# A nanobody against phospholipase A, substitution by substitution

The starting design is a 118-residue nanobody that lies across a run of strands in phospholipase A from Thiolapillus sp.

Target sequence: MRFYNDFEFLGMRNVLNDIGIVHQSNGRSGSLSRSWNRVYARFVFESGNLAFAVQPWYRIRENKKNDDNPDIEDYLGNFEFQGAYRWGAHEFGLMFRNNLDFDVNRGAAQLDWSFPIHGRLRGYVQWFNGYGESLIDYNENVNSFGVGVKLTDWL

Starting nanobody: QVQLQESGGGLVQAGGSLRLSCAASGYDDGFYEMGWYRQAPGKEREFVAAIKLSGSTDYADSVKGRFTISRDNAKNTVYLQMNSLKPEDTAVYYCAATPLFDLLTLYWGQGTQVTVSS

Predicted starting complex, target first:
């Protein structure tokens, strides 16, 4: 369910809001099976070349016998921040999660950068640090770096 | 699969007006920015106008005061009102859209011909 607003706060405009239910699973069996369900809200803001969203969620728990990952919130928390910034032909992205646990703090961050190389060729780099890079490894602290190239039709 | 469908192109006499529309389908997360580019024969594609989700607009100098861009966010549709048309505005007009939070994706329409006769 999506709502459009025209509300401004601190120079940031709340432009889009969503409420929904999401199911995520990896489709594996046995000790490799992962799944969870969430009710989420997503609030999207815009200011010039910057857009960002805050997406809190509430987990709909399974019964204990069927819960493949009962501690998933301890690693992924209950919200995600996502942002994008355009600077000329450069685009930057940020994702951030944190469990907000003062005793055992866990979180994740991802940085993305897309840039022009030549003509239609663009490069990109991605850096991920923390938990939840994949659902199978939601409880693994990783530090990963990706690079690539892509052809685009234009700009 | 995102689709951008332009409409409203055609032949008009100089000084006249046309209104272009572009409807987007197949994307549920919304578009950060929608806009229009144009390409005349033998020339490079050039920026015309863009509008952000917030309603913030940007125009090429050659069309300021003559063209007005608008969008209907609920319909994922962008419009270009073109007034006081000149023969120099003759081109294929392309709709373009940039998704929220997807740095590597740009969507294009197939284009609609605008011809301004003197």
């Amino acid at each position: 369910m999506r709502f459009y607003n025209d509300f401004e706060f601190l120079g940031m405009r709340n432009v889009l809001n969503d409420i929904g239910i999401v199911h995520q699973s990896n489709g594996r069996s046995g000790s490799l099976s992962r799944s969870w369900n969430r009710v989420y809200a997503r609030f999207v803001f815009e200011s010039g070349n910057l857009a960002f969203a805050v997406q809190p969620w509430y987990r709909i728990r399974e019964n204990k016998k069927n819960d493949d990952n009962p501690d998933i919130e301890d690693y992924l928390g209950n919200f995600e921040f996502q942002g994008a910034y355009r600077w000329g032909a450069h685009e930057f992205g940020l994702m951030f999660r944190n469990n907000l646990d003062f005793d055992v703090n866990r979180g994740a961050a991802q940085l993305d950068w897309s840039f022009p190389i030549h003509g239609r060729l663009r490069g990109y780099v991605q850096w991920f640090n923390g938990y939840g890079e994949s659902l199978i490894d939601y409880n693994e602290n990783v530090n990963s770096f990706g690079v690539g190239v892509k052809l685009t039709d234009w700009l | 699969q995102v689709q951008l469908q332009e409409s409203g192109g055609g032949l008009v006499q100089a000084g006249g007006s046309l209104r272009l529309s572009c409807a987007a389908s197949g994307y549920d997360d919304g578009f950060y920015e929608m806009g229009w580019y144009r390409q005349a024969p033998g020339k490079e594609r050039e920026f015309v106008a863009a509008i952000k989700l917030s309603g913030s607009t940007d125009y090429a100098d050659s069309v300021k005061g003559r063209f007005t861009i608008s969008r209907d966010n609920a319909k994922n549709t962008v419009y270009l009102q073109m007034n006081s048309l000149k023969p120099e505005d003759t081109a294929v007009y392309y709709c373009a859209a940039t998704p929220l939070f997807d740095l590597l994706t740009l969507y294009w329409g197939q284009g609609t011909q605008v011809t301004v006769s003197s």

Structures and outcomes here all come from prediction, so real binding may differ. Residues are numbered sequentially along each chain, without an antibody numbering scheme.

The binder's CDR1 meets the target's R2, R42 and R86, while CDR2 rests on target Y4, V15, L16 and E46. CDR3 spreads over the strands around target A53 and G83, and the framework's Y37 and W108 lean on target W154. Each variant is compared with the reference, the best design up to that point.

## The charged rim

Binder K52 lies against the target's E46. What does K52H do?

Result: The variant scores below the reference, and the model cannot place it with confidence. Histidine is shorter and mostly uncharged, so it may be a poorer neighbour for glutamate.

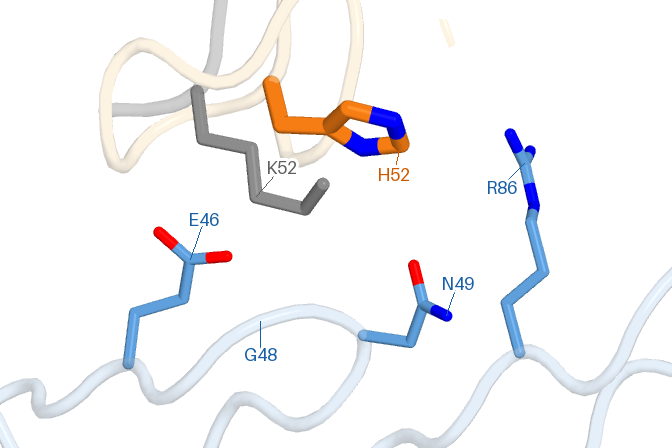
K52H near target E46, G48, N49 and R86, with the old side chain in gray, the new one in orange and target residues in blue. The close-ups each come from a single predicted structure, whose polar contacts are dashed; a bond that most other predictions lack is treated as absent in the text.

Binder E33 forms a salt bridge with target R86. Does shortening it with E33D matter?

Result: The two designs score about level. Aspartate makes the same bridge, which apparently tolerates either length.

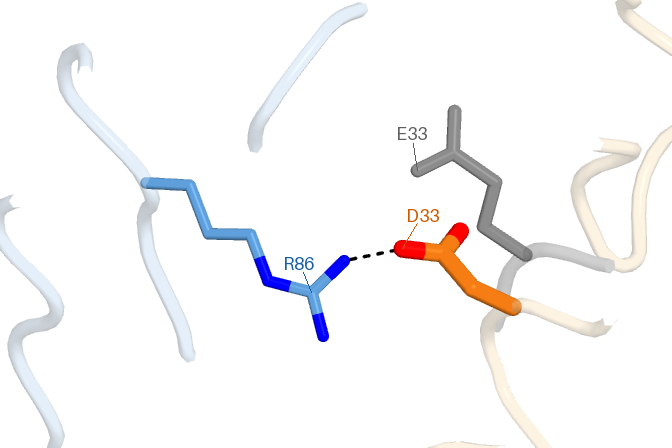
E33D beside target R86.

## The central patch and the CDR1 tip

Binder F101 covers target R42, A51, F52, A53, Q82 and G83. How does F101M compare?

Result: There is no clear predicted change, so F101 stays. Methionine keeps the contacts with target A51, F52, Q82 and G83, while binder D29 now packs against R42. A flexible hydrophobic chain seems able to stand in for the ring.

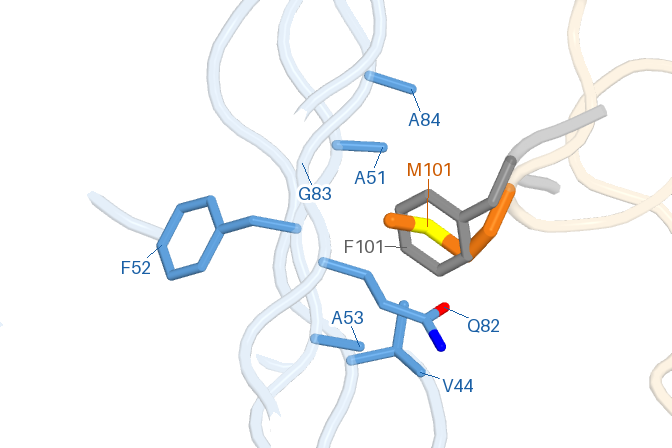
F101M among target A51, F52, A53, Q82 and G83.

The backbone of binder D28 hydrogen-bonds to target R2, and binder D29 pairs with target R42. What happens with D28F/D29L?

Result: This is a predicted loss, with no reliable docking arrangement. Removing two acids beside target arginines plausibly costs attraction, though neither substitution can be blamed individually.

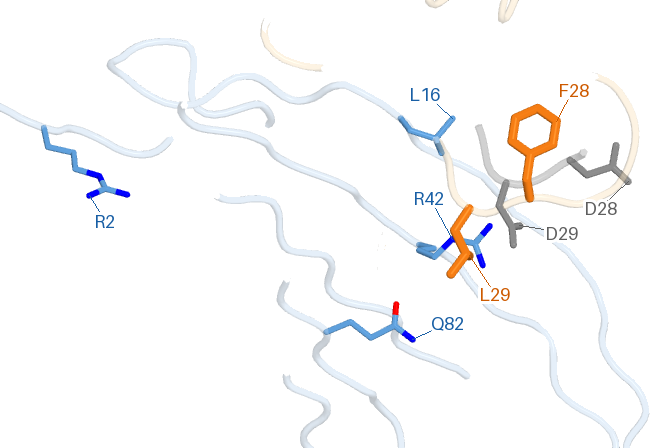
D28F/D29L near target R2, L16, R42 and Q82.

## CDR2 beside target E46

Binder S54 hydrogen-bonds to target E46 through both backbone and side chain. What comes of S54G?

Result: The variant scores above the reference and replaces it. The glycine backbone bonds to target R13 as well as E46, and the backbone of binder L100 reaches target R86. Meanwhile, binder Y32 and K52 stop packing on E46, and binder E33 loses its bridge to R86. Glycine's flexibility may let the loop settle differently, shifting the wider interface.

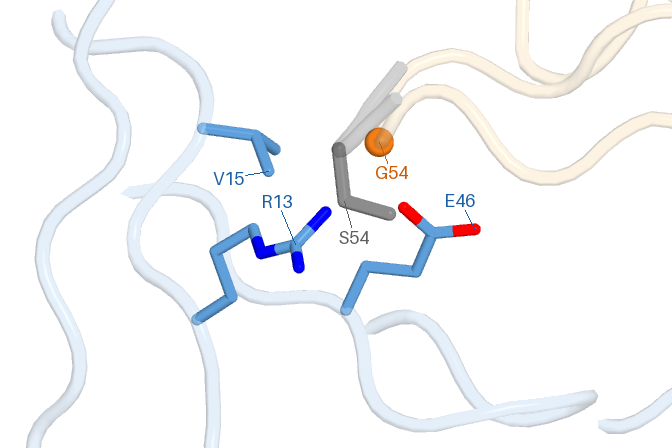
S54G next to target R13, V15 and E46.

Binder K52 now only grazes target E46 and N49. How does K52R fare?

Result: It comes out as a predicted loss. The arginine sits close to the like-charged target R86, and binder D29 approaches the acidic target D18. Binder E33 regains its bridge to R86, but L100 loses its bond there. Repulsion may contribute here, although it would not explain the earlier histidine result.

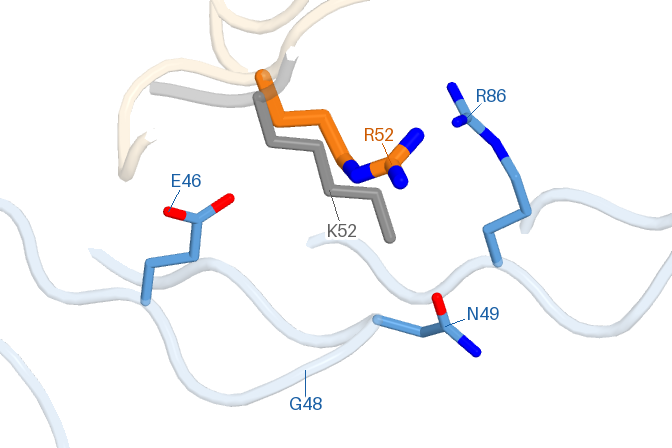
K52R with target E46, G48, N49 and R86.

## CDR3 across the strands

Binder L103 rests on target E91 and F92. What is the effect of L103Y?

Result: Tyrosine scores below leucine. It keeps target E91 and reaches D112, S114 and Y124, but leaves F92. The contacts alone do not explain the drop, though a compact aliphatic side chain may fit better than a polar ring.

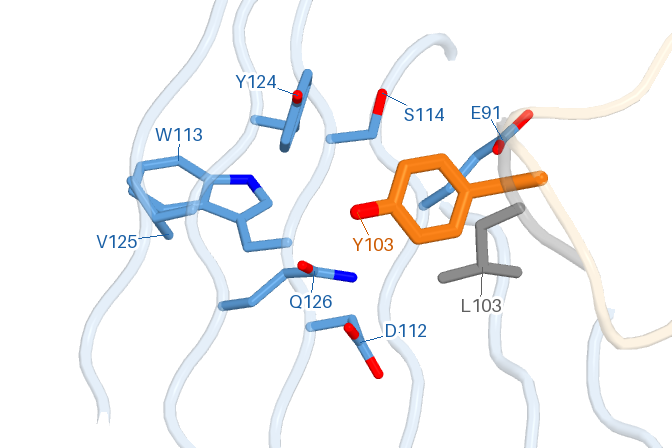
L103Y near target E91, D112, S114 and Y124.

The backbone of binder P99 bonds to target R86, while F101 covers target A51 to A53 and Q82 to A84. Where does P99E/F101Q land?

Result: It scores far below the reference, and its placement is uncertain. The pair removes both proline's rigidity and a hydrophobic ring. Either could matter, and this variant cannot separate them.

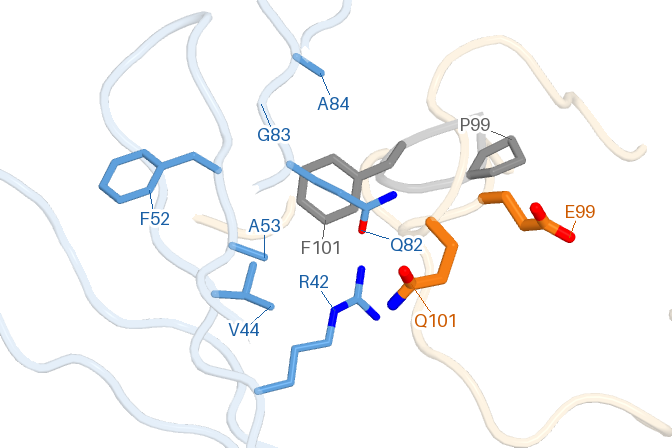
P99E/F101Q laid onto the earlier design's pose, near target V44, F52, A53, Q82, G83 and A84.

What about F101H alone, on that same alanine- and glycine-rich target patch?

Result: The predicted loss is large, again without a dependable pose. Small target residues probably leave a flat floor that needs a nonpolar cover. Since methionine is tolerated in the starting design and histidine fares badly here, hydrophobicity seems more important than having a ring.

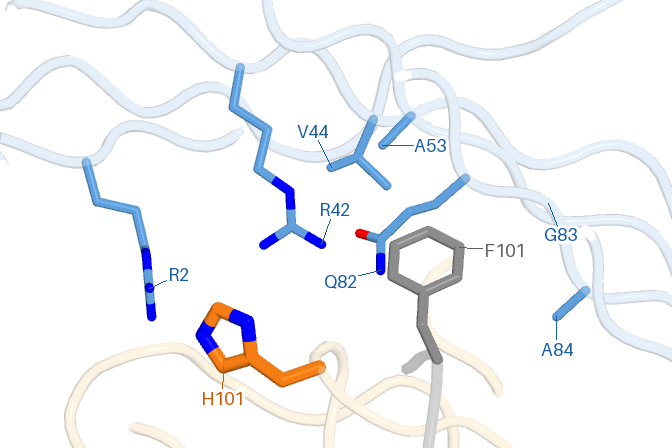
F101H laid onto the earlier design's pose, near target V44, A53, Q82, G83 and A84.

## Around the target's R86 and R2

Binder T98 has no consistent contact with the target. What does T98W bring?

Result: The variant scores below the reference. Tryptophan packs against target R86, and binder E33 bridges to that arginine again, while the backbone bond from binder L100 disappears. The bulky ring may disturb the arrangement around R86.

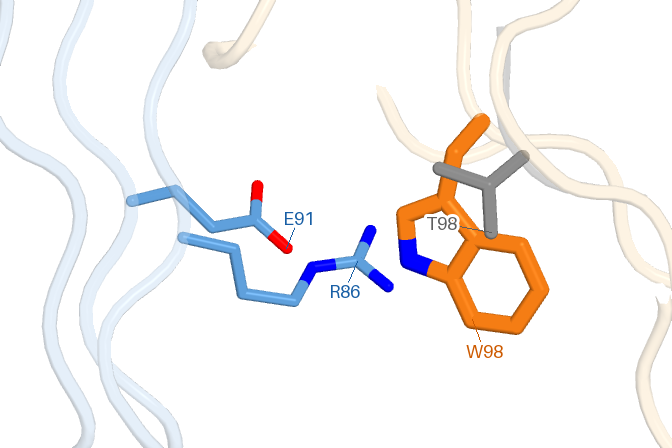
T98W beside target R86 and E91.

Binder G30 just brushes target R2, and binder L100 touches target V44 while its backbone bonds to R86. How does G30D/L100F turn out?

Result: Together they give a predicted loss. Binder D30 bridges to target R2, hydrogen-bonds to Y4 and packs on Y4 and L16. Binder D29 also bridges to R2, E33 pairs with target R86, and K52 bonds to the backbone of target G48. Binder F100 keeps target V44, but both it and binder Y32 lose R86. The many new contacts do not account for the outcome, and neither substitution is tested alone.

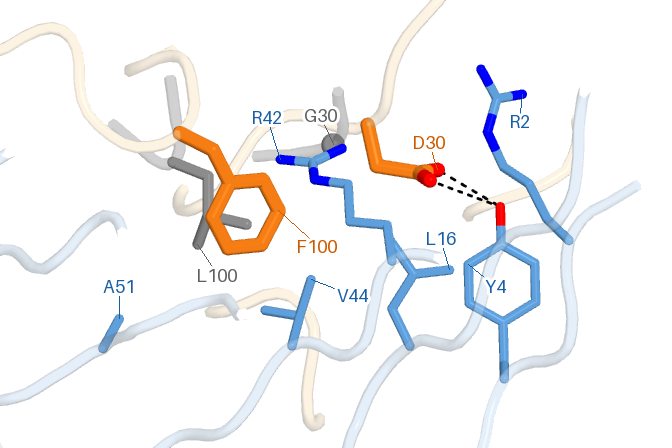
G30D/L100F with target R2, Y4, L16, R42 and V44.

## The edge near the target's C-terminal tail

Binder E33 lacks a steady partner in the reference, while binder L104 packs on target Y124 and bonds through its backbone to K150. What follows from E33R/L104R?

Result: A large predicted gain makes this the new reference. Binder R33 forms a salt bridge with target E91 and packs on R86 and L155, despite sharing R86's charge. Binder R104 keeps the contacts leucine made. Binder Y32 moves from target R86 to hydrogen-bond and pack with E46, and binder Y37 meets target D153. Binder L100 loses its bond to R86, and W108 leaves target W154. The new bridge is a plausible contributor, but the credit belongs to the pair.

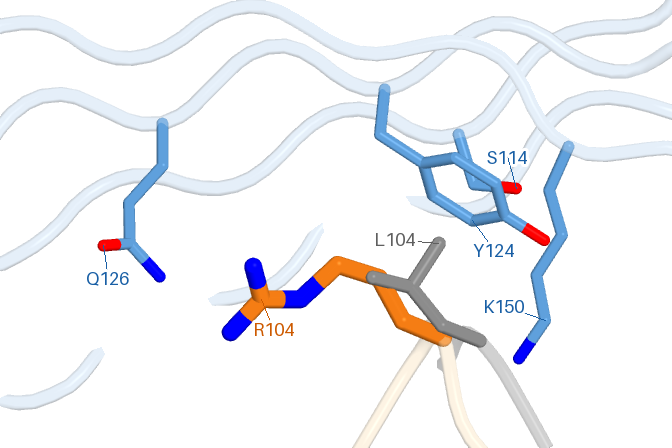
L104R beside target S114, Y124, Q126 and K150.

Binder A97 makes only glancing contact with target L155. Does A97V change the picture?

Result: Valine scores below alanine. It is still only marginally in touch with L155, while packing is lost between binder Y32 and target E46, binder R33 and target R86, and binder F47 and target L155. The branched side chain may push its neighbours out of position.

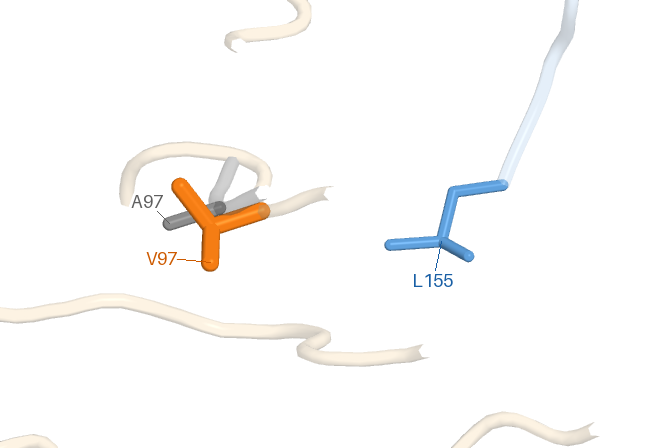
A97V near target L155.

## CDR1 and its CDR3 neighbours

Binder G30 still only skims target R2. How does G30P score?

Result: It scores above the reference and is carried forward. Proline packs against target R2, Y4 and L16, although binder D29 moves near the like-charged target D18. The ring probably supplies nonpolar surface while stiffening the loop. Aspartate also reached these residues, but its pairing with L100F prevents a direct comparison.

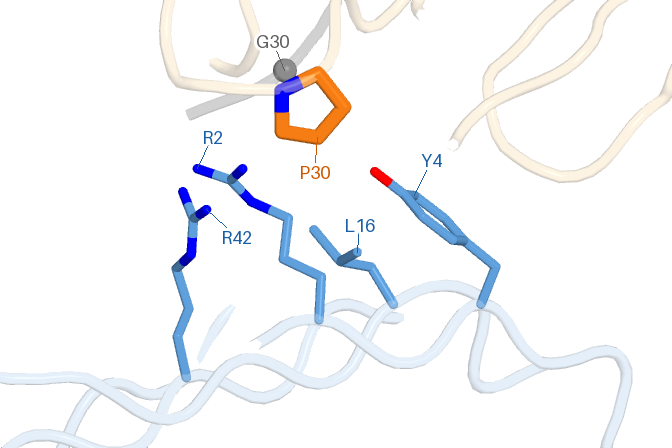
G30P against target R2, Y4, L16 and R42.

Binder R33 bridges to target E91 and packs on R86 and L155, while binder L103 now spans target E91 to G93, D112 and S114. What does R33N/L103H do?

Result: The pair brings a large predicted loss. Binder N33 packs on target L155 and bonds to its backbone, but the salt bridge is gone. Binder H103 retains only target E91 and F92. Binder P30 also loses target R2, and binder Y32 loses target E46. Both the missing charge and the reduced nonpolar cover could contribute.

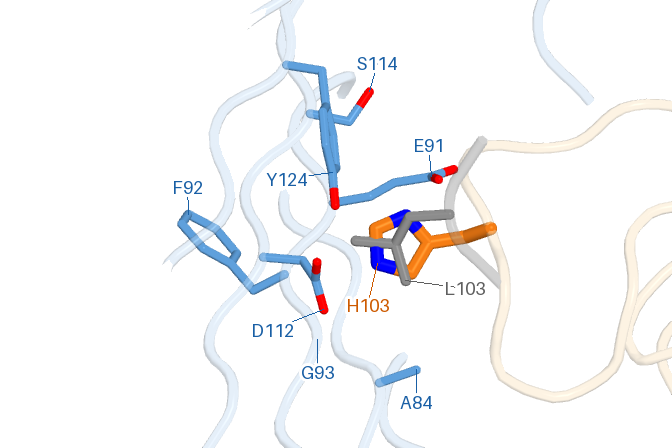
L103H among target E91, F92, G93, D112 and S114.

## What this target favors

The best design carries G30P/E33R/S54G/L104R. It scores far above the start, with a confidently predicted interface.

Final nanobody: QVQLQESGGGLVQAGGSLRLSCAASGYDDPFYRMGWYRQAPGKEREFVAAIKLGGSTDYADSVKGRFTISRDNAKNTVYLQMNSLKPEDTAVYYCAATPLFDLRTLYWGQGTQVTVSS

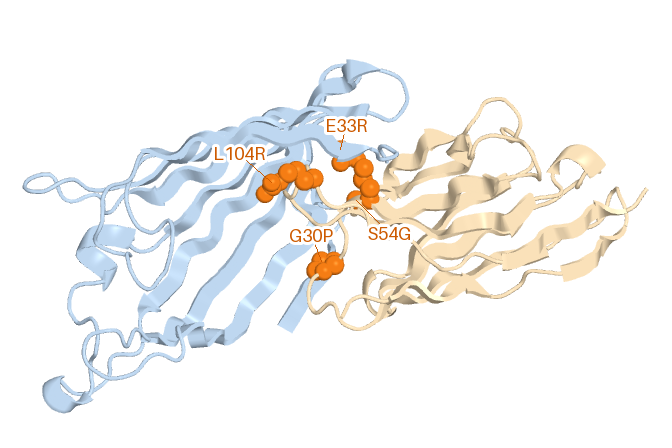
The final complex, with the target in pale blue, the binder in pale orange and the side chains changed from the start as orange spheres.

At the centre, the predictions favor a hydrophobic residue at binder position 101, phenylalanine or possibly methionine, over the target's A51, A53 and G83. Beside it, they prefer leucine at binder 103, along target E91 to G93.

Around the rim, they favor proline at binder 30 against target R2, Y4 and L16, and glycine at binder 54 near target R13. The arginines at binder 33 and 104 are supported as a pair, with R33 bridging to target E91. Binder K52 is worth keeping, as are the acids at 28 and 29 near target R2 and R42, though those are only tested together.

The predictions argue against polar replacements at binder 101 and 103, histidine or arginine at 52, and added bulk at 97 or 98. Extra contacts alone are a poor guide, since several variants gain them and still score lower.